Mutations in an antibody Fv designed against Mesorhizobium Msr8535

Target, the Msr8535 protein or one domain of it: MRKPSRTAPTASAGPEAILPLTDFRGDPWNTGNKWAVAFRAGVLSSPVPAEFAQKARDDGKAAPACEPAPEKQD

Starting Fv: VH: QVQLVQSGAEVKKPGASVKVSCKASGYTFNVQAIHWVRQAPGQGLEWMGRIHLKYRLKKYAPRLQDRVTMTRDTSTSTVYMELSSLRSEDTAVYYCARELSLGMEYWGQGTTVTVSS VL: DVVMTQSPLSLPVTLGQPASISCKSSQSSDDDDYGIMLNWFQQRPGQSPRRLIYEISNRASGVPDRFSGSGSGTDFTLKISRVEAEDVGVYYCMQSLNMIYTFGQGTRLEIK

Here is the predicted structure of the unmutated complex.
């Protein structure tokens, strides 16, 4: 069965924490400073806008929102 | 202190495959990815791909995606890079490196792979 | 595909003098949400590469302050304020864009 495509965030989606997989900096609140917020690998973030959270997951910078279905280890 | 220790040198014939291992030890955080980078003699660095140790997140260089496979064994903190259908131009030193800040901070010692006809 | 072009490819420098290496990207990694993901690496003769600079201008741990990075958009520069004998080697820039990582072709620094 084909997995569902990534769900785009909606205006009603609330902020959510992300679990970074690498250290990076970003601007989740659109302050104009792309270095405004530091994300630390392995440290759950403060809540960020849902659009930012989903982009970070899709870009491989943050862990998937839920554990993948059980699959064979590589 | 993080260490990445790679398997030993390999000599292969054209058409064969090679599998190189990279074992992480020390203060390794399981939420980070391992990169593979190769360097042909006298040439620059070529990124081959990236695999996450914990999550099913892999990305391969488009030039190599038909021939490269990266796997992991989480119980031994080891990642593997396998390159198939070897050619003489695959002769290179193969490095693993741990990702930090969207870059490669800690590098293995390198594994020489020689493809000779 | 992104192409990273370094200049010069060969850089002979007198000990104690400054050095400057240019890196130009065919496509900006600038992003609305993230800081720019531009790195510099040093590879001394016979050694594995070592990261010098991440995120354009941040020195990696243990990197001397004579190394500095700068730039924006598609144009980036690595500077060494005073070249020492241990700085001999090849220098690479690298950009991460859409989780594809691309190295420049390298700049060989030698003491003349």
């Amino acid at each position: 069965m084909r997995k569902p495509s990534r769900t785009a965030p909606t205006a009603s989606a609330g902020p959510e924490a992300i679990l970074p997989l690498t250290d990076f900096r970003g601007d989740p609140w659109n302050t104009g400073n792309k270095w405004a917020v530091a994300f630390r690998a392995g440290v759950l973030s403060s809540p960020v806008p849902a659009e930012f959270a989903q982009k970070a997951r899709d870009d491989g910078k943050a862990a998937p929102a839920c554990e993948p279905a059980p699959e064979k280890q590589d | 202190q993080v260490q990445l220790v790679q398997s030993g040198a390999e000599v292969k014939k054209p058409g064969a495959s090679v599998k190189v291992s990279c074992k992480a030890s020390g203060y390794t955080f399981n939420v980070q990815a391992i990169h593979w980078v190769r360097q042909a003699p006298g040439q620059g660095l070529e990124w081959m791909g990236r695999i996450h140790l914990k999550y099913r997140l892999k990305k391969y260089a488009p030039r190599l995606q038909d021939r490269v496979t990266m796997t992991r064994d989480t119980s031994t903190s080891t990642v593997y890079m396998e390159l198939s259908s070897l050619r003489s131009e695959d002769t290179a030193v193969y490095y693993c490196a741990r990702e930090l800040s969207l870059g490669m901070e800690y590098w293995g010692q390198g594994t020489t792979v020689t493809v000779s006809s | 595909d992104v192409v990273m072009t370094q200049s010069p490819l060969s850089l002979p420098v007198t000990l104690g003098q400054p050095a400057s290496i240019s890196c130009k990207s065919s496509q900006s990694s600038d992003d609305d949400d993230y800081g720019i993901m531009l790195n510099w690496f040093q590879q001394r003769p016979g050694q594995s590469p070592r990261r010098l600079i991440y995120e354009i201008s941040n020195r990696a741990s243990g990197v001397p302050d004579r190394f500095s990075g700068s730039g924006s958009g598609t144009d980036f520069t690595l500077k060494i304020s005073r070249v020492e004998a241990e700085d001999v080697g090849v220098y690479y820039c690298m950009q991460s864009l859409n989780m594809i990582y691309t190295f420049g072709q390298g700049t060989r620094l030698e003491i003349k």

Each structure and effect reported here was computed by a prediction model, not measured. Numbering is sequential along each chain and follows no antibody scheme.

In the starting design, which served as the first lead, CDR-L1 sat between a target strand (F24 to G26), a helix carrying F52, K55 and D59, and the loop at K34. CDR-H3 met target T22, while CDR-H2 covered target L21, A63 and P64 and reached the acidic tail at E71 and D74.

The first mutant combined heavy-chain R50T with light-chain D32Q/G35K. The arginine had hydrogen-bonded to the backbone of target G60, the aspartate had grazed target K34, and the glycine had paired backbone to backbone with target R25 and K34. Placed in the current lead, these mutations shifted predicted binding unfavorably. No reliable pose emerged, and the loss could not be assigned to any one change.

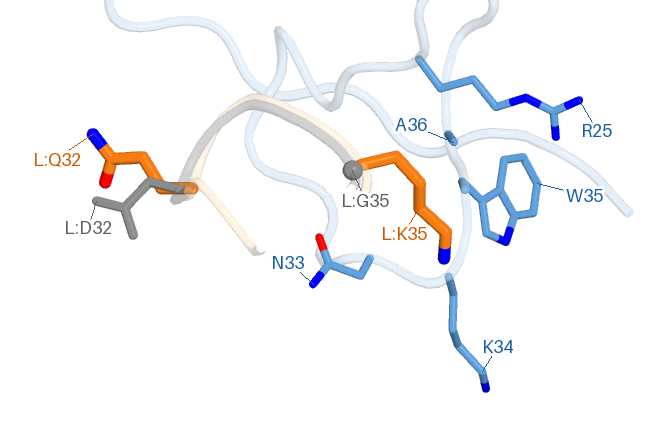
Light-chain D32Q/G35K near target R25, K34 and W35, with old side chains in gray, new ones in orange and target residues in blue. Here and below, any dashes link polar atoms that lie close in one sampled model; the discussion ignores those that don't recur across predictions.

Light-chain G35M changed only the glycine that bonded to target R25 and K34. This mutant was expected to bind more weakly than the current lead. Its contacts were uncertain, but a side chain here may obstruct the close approach that backbone hydrogen bonds require.

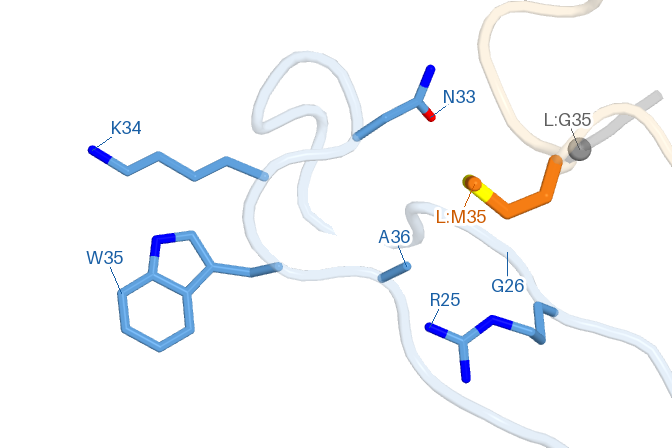
Light-chain G35M near target R25, G26, K34 and W35.

Heavy-chain L100D/S101Y came with light-chain D31Q. The leucine had brushed target T22 and D23, and the serine's backbone had bonded to T22. The aspartate had made a backbone hydrogen bond to target K34 and a salt bridge with K55. In the model, the mutant bound far less strongly than the current lead. It could not be placed with confidence, and the removal of the salt bridge was only one possible cause.

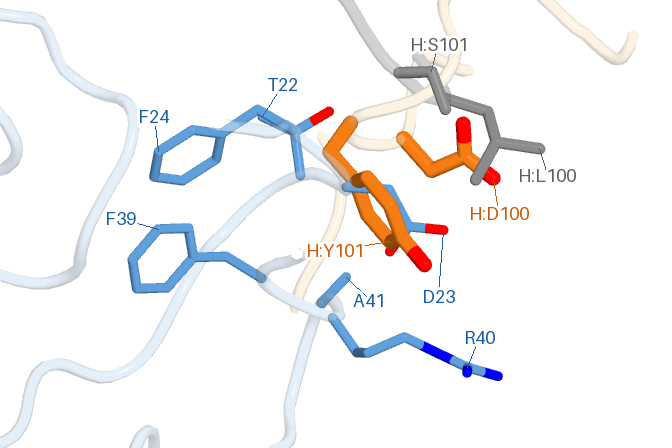
Heavy-chain L100D/S101Y, laid onto the lead's pose, near target T22, D23 and R40.

Heavy-chain V31A was joined with light-chain Y34G/M99L. The valine had rested on target G42, and the methionine had skimmed target D59 and K61. The tyrosine had nestled among target F24, F52, K55, D59 and K61, hydrogen-bonding to D59 and the A56 backbone. Were this set adopted, the target was predicted to be held far more weakly. No dependable structure resulted. Losing so well-connected a ring was the likeliest cause, although that change was not isolated.

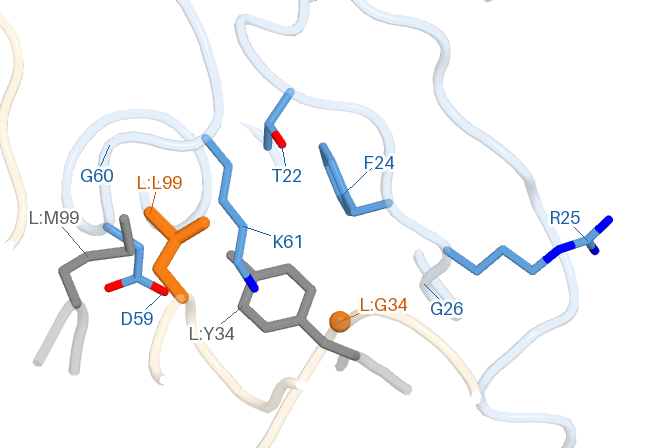
Light-chain Y34G/M99L near target F24, D59 and K61.

Light-chain D32S replaced the aspartate at the edge of target K34. In the current lead, it moved computed binding in an unfavorable direction. The pose was unresolved, and the faint original contact explained little, though attraction to nearby target lysines may have mattered.

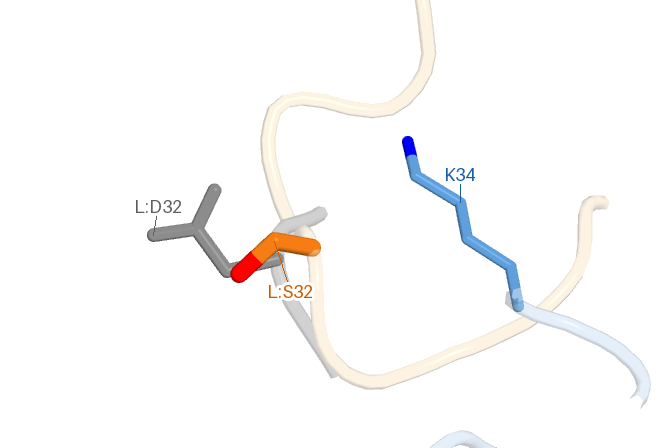
Light-chain D32S beside target K34.

Heavy-chain L102K was combined with light-chain D32S/Y34H. The leucine had lain against target T22 and K61 and bonded to T22 through its backbone, the aspartate had bordered target K34, and the tyrosine had filled the pocket between target F24 and D59. Much weaker binding than the current lead's was expected. No trustworthy contacts were available. A lysine beside target K61 could be repelled, and histidine could underfill the pocket, but these effects were not separated.

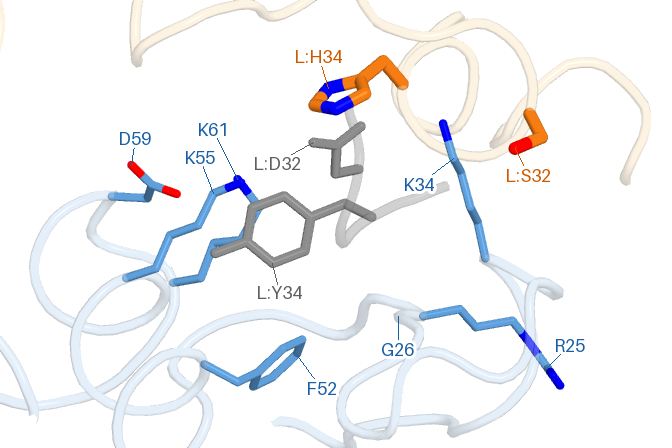
Light-chain D32S/Y34H, laid onto the lead's pose, near target K34, F52, K55 and D59.

Light-chain G35F put an aromatic ring where glycine had paired with the backbones of target R25 and K34. As modelled, it bound far less strongly than the current lead. The complex was poorly defined, but a rigid ring would plausibly be even harder to accommodate there than flexible methionine.

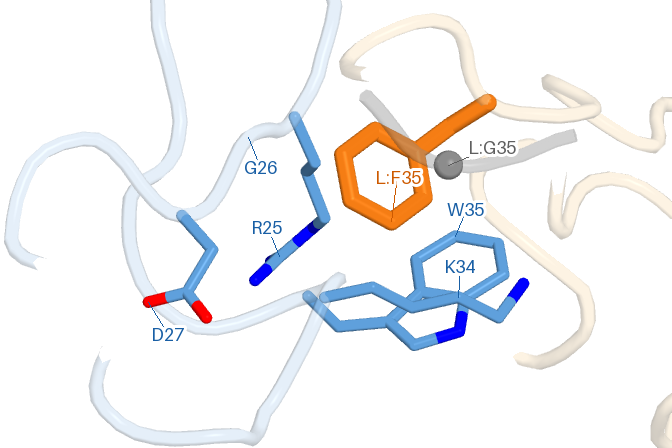
Light-chain G35F near target R25, D27, K34 and W35.

Heavy-chain S101Y, on its own, replaced the serine whose backbone bonded to target T22. Adopting it would have loosened the predicted hold on the target. No clear pose was found, though the bulky ring may have displaced CDR-H3. The loss was smaller than in the earlier triple, suggesting that heavy-chain L100D, light-chain D31Q or both had added to it there.

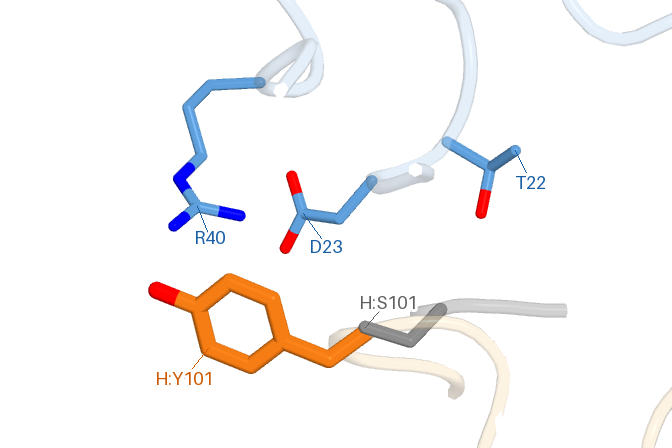
Heavy-chain S101Y near target T22, D23 and R40.

Light-chain D32W exchanged the aspartate that grazed target K34 for tryptophan. Introduced into the current lead, it worsened modelled binding and left the pose uncertain. Since a small and a large neutral residue both lost ground, the missing charge seemed a better explanation than size.

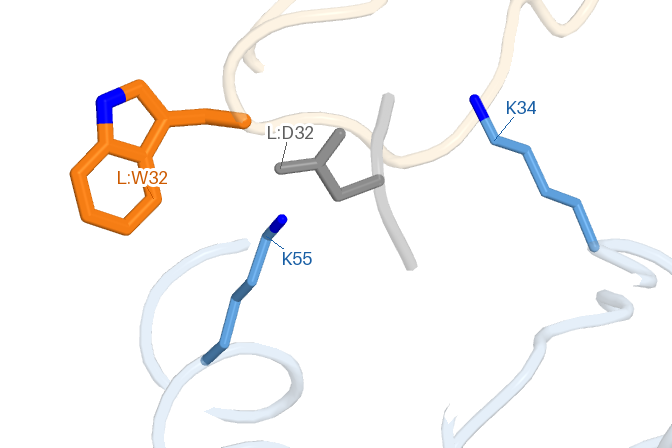
Light-chain D32W, laid onto the lead's pose, near target K34 and K55.

Light-chain Y34W enlarged the ring that lay against target F24 and F52 and hydrogen-bonded to A56 and D59. The expectation was weaker binding than with the current lead. New contacts could not be established. Tryptophan is aromatic but wider and lacks the hydroxyl, so aromatic character alone appeared insufficient.

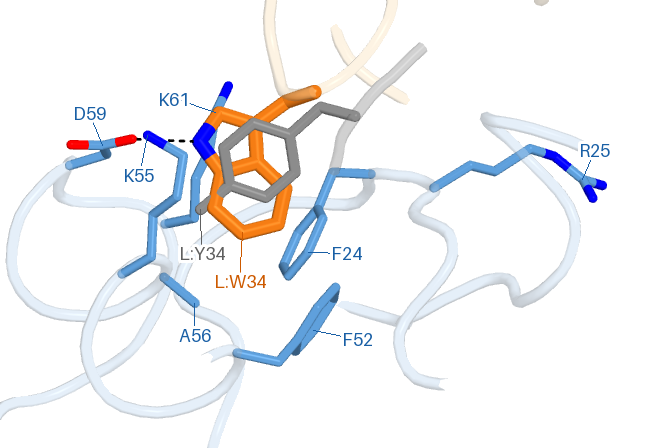
Light-chain Y34W among target F24, F52, A56, D59 and K61.

Heavy-chain S101T accompanied light-chain D33P/G35P. The serine had bonded to target T22, and the glycine to target R25 and K34. The aspartate had paired with the backbone of target D27, leaned on F52 and K55, and formed a salt bridge with K55. This mutant's computed binding fell below the current lead's, with no settled pose. Proline has no backbone NH to donate and may have disrupted the pairing, although the individual effects remained unknown.

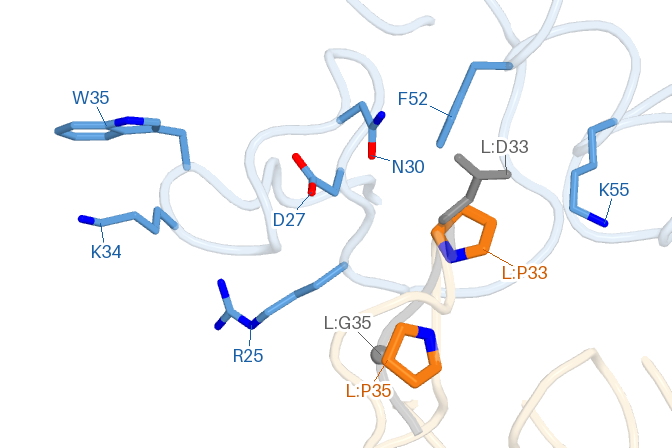
Light-chain D33P/G35P near target R25, D27, K34 and K55.

Heavy-chain V31Y replaced the valine resting on target G42. If adopted, it was predicted to hold the target more weakly. Its placement was unreliable, but tyrosine may be too large for a spot so close to the target backbone.

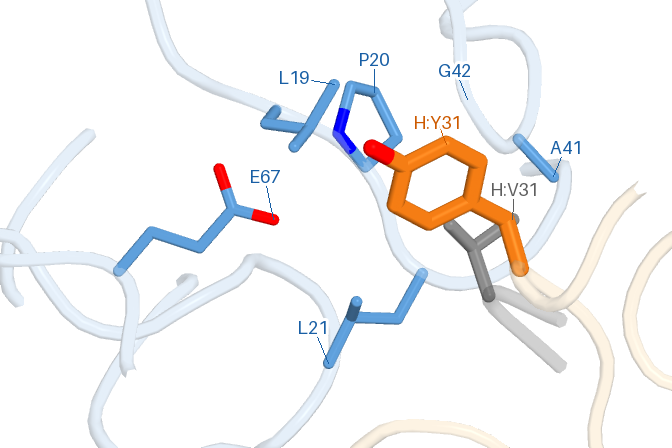
Heavy-chain V31Y near target L21, A41 and G42.

Light-chain E55V removed a CDR-L2 glutamate that only just reached target R25. Set into the current lead, it shifted predicted binding sharply for the worse. No convincing pose emerged, and so light a contact did not account for so large a loss. The negative charge may have complemented the target's arginines over a longer range.

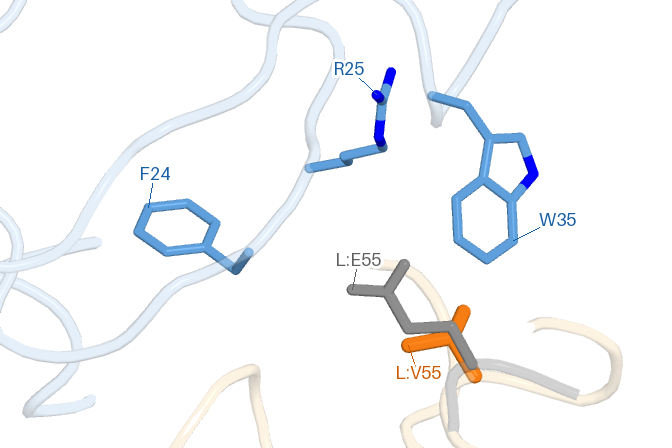
Light-chain E55V, laid onto the lead's pose, near target F24, R25 and W35.

Light-chain Y34L put an aliphatic side chain where tyrosine had engaged target F24, F52 and D59. It was expected to bind less tightly than the current lead. Its contacts were undetermined, but together with the tryptophan result it suggested that the pocket favors tyrosine's shape and hydroxyl over hydrophobic bulk alone.

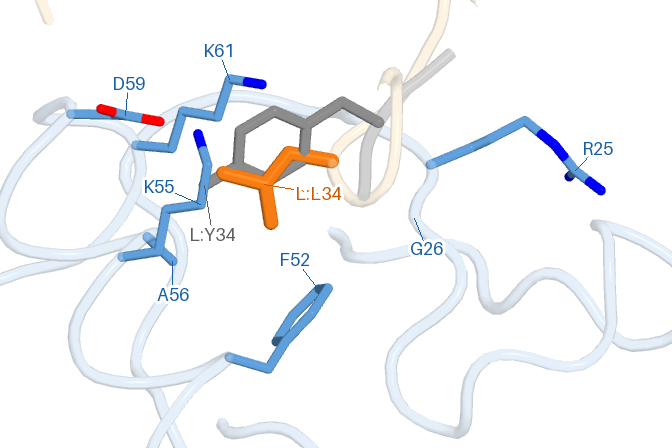
Light-chain Y34L near target F52, K55, A56 and D59.

Heavy-chain H52Y changed a CDR-H2 histidine that lay against target L21. In the model, this mutant bound more strongly than the current lead and took its place. The tyrosine kept the L21 contact and hydrogen-bonded to the backbone of target G60, while heavy-chain R72 gained a backbone hydrogen bond to target D74. The longer reach of the phenol probably let it join hydrophobic packing to a polar contact.

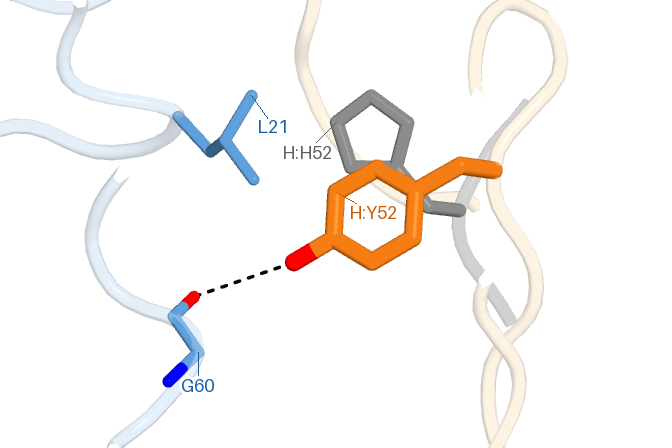
Heavy-chain H52Y beside target L21 and G60.

Heavy-chain S101N, built on the lead carrying heavy-chain H52Y, replaced the serine whose backbone bonded to target T22. Taking it up would have weakened the modelled grip, so it was not kept. The asparagine lacked that bond and merely brushed target D23, and heavy-chain K58 and R72 lost their salt bridges with target D74. As with tyrosine, a side chain larger than serine seemed to disturb the seating of CDR-H3.

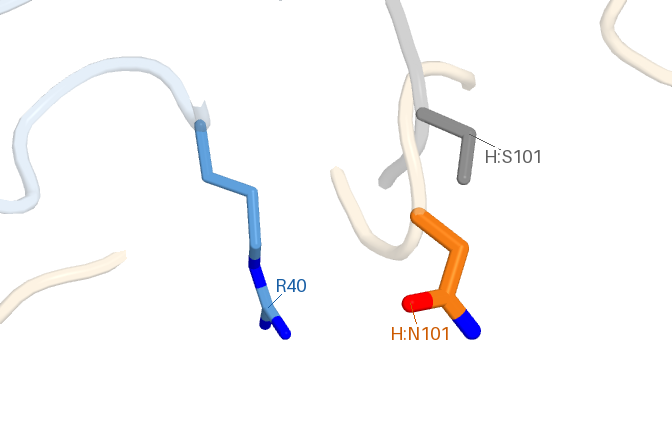
Heavy-chain S101N near target R40, with the old binder laid onto the new pose.

Heavy-chain K54F came with light-chain I36T/N58E. Neither the lysine nor the asparagine had a lasting target contact, and the isoleucine had grazed target W35. Added to the current lead, the three shifted predicted binding favorably, and all were carried forward. The phenylalanine settled on target P70, the threonine still only grazed W35, and the glutamate found no steady partner. Light-chain E55 came to rest against target W35, while heavy-chain Y52 lost its bond to target G60. Aromatic rings stack well on proline, which may have helped, but no single mutation could be credited.

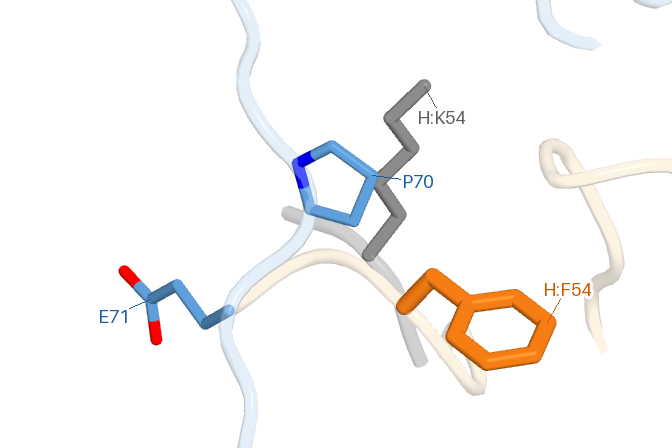
Heavy-chain K54F beside target P70 and E71.

Heavy-chain M104R replaced a CDR-H3 methionine that had no persistent contact with the target. This mutant was expected to bind more tightly than the current lead, and it was kept. The arginine made no steady contact either. However, heavy-chain S101 and the backbone of heavy-chain L102 gained hydrogen bonds to target D23, and the leucine settled against target R40. Heavy-chain F54 and E99 lost their packing with target P70 and T22, respectively, and heavy-chain R56 lost its salt bridge with target E71. The benefit was presumably indirect, perhaps through a reseating of CDR-H3.

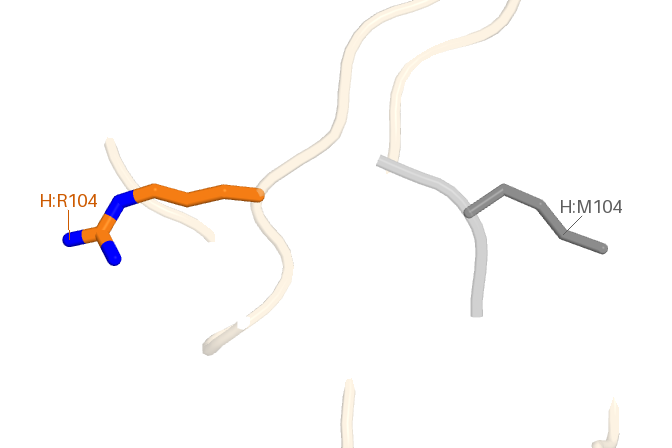
Heavy-chain M104R, with the old binder laid onto the new pose and no target residue near enough to draw.

The best design carried heavy-chain H52Y/K54F/M104R and light-chain I36T/N58E. It was predicted to bind far better than the start, and its interface was modelled with confidence.

Final Fv: VH: QVQLVQSGAEVKKPGASVKVSCKASGYTFNVQAIHWVRQAPGQGLEWMGRIYLFYRLKKYAPRLQDRVTMTRDTSTSTVYMELSSLRSEDTAVYYCARELSLGREYWGQGTTVTVSS VL: DVVMTQSPLSLPVTLGQPASISCKSSQSSDDDDYGTMLNWFQQRPGQSPRRLIYEISERASGVPDRFSGSGSGTDFTLKISRVEAEDVGVYYCMQSLNMIYTFGQGTRLEIK

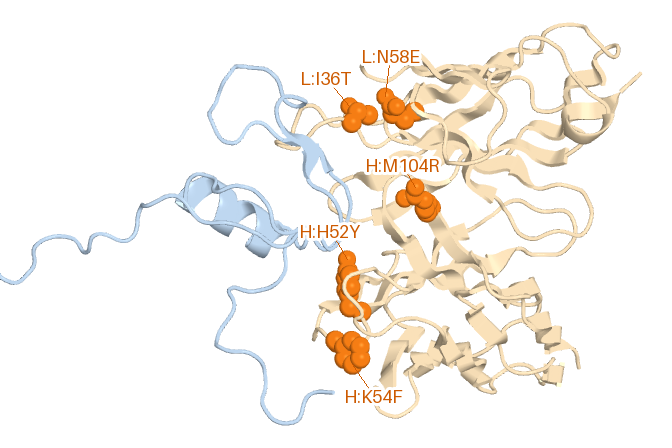
The final complex, with the target in pale blue, the binder in pale orange and the side chains that differ from the start as orange spheres.

Overall, the predictions favored an interface anchored by CDR-L1. They preferred tyrosine at light-chain 34, lying against target F24, F52 and K61 and hydrogen-bonding to D59, and glycine at light-chain 35, pairing with the backbone of target R25. Acidic side chains suited the basic surface nearby: in the final model, light-chain D32 lay by target K34, light-chain D33 bridged to target K55, and light-chain E55 bridged to target R25 and R40 despite the like charge of D23 close by. Light-chain M37, I56 and M99 added packing around these contacts.

On the heavy chain, the predictions favored compact V31 against target G42, Y52 alongside Y55 over target L21, and small S101 next to L102 at target D23 and R40. Heavy-chain R104 helped without a steady contact, whereas contacts with the target's tail did not persist. The changes to avoid, by these predictions, were adding a side chain at light-chain 35, replacing light-chain Y34, neutralizing light-chain D32 or E55, and enlarging heavy-chain V31 or S101.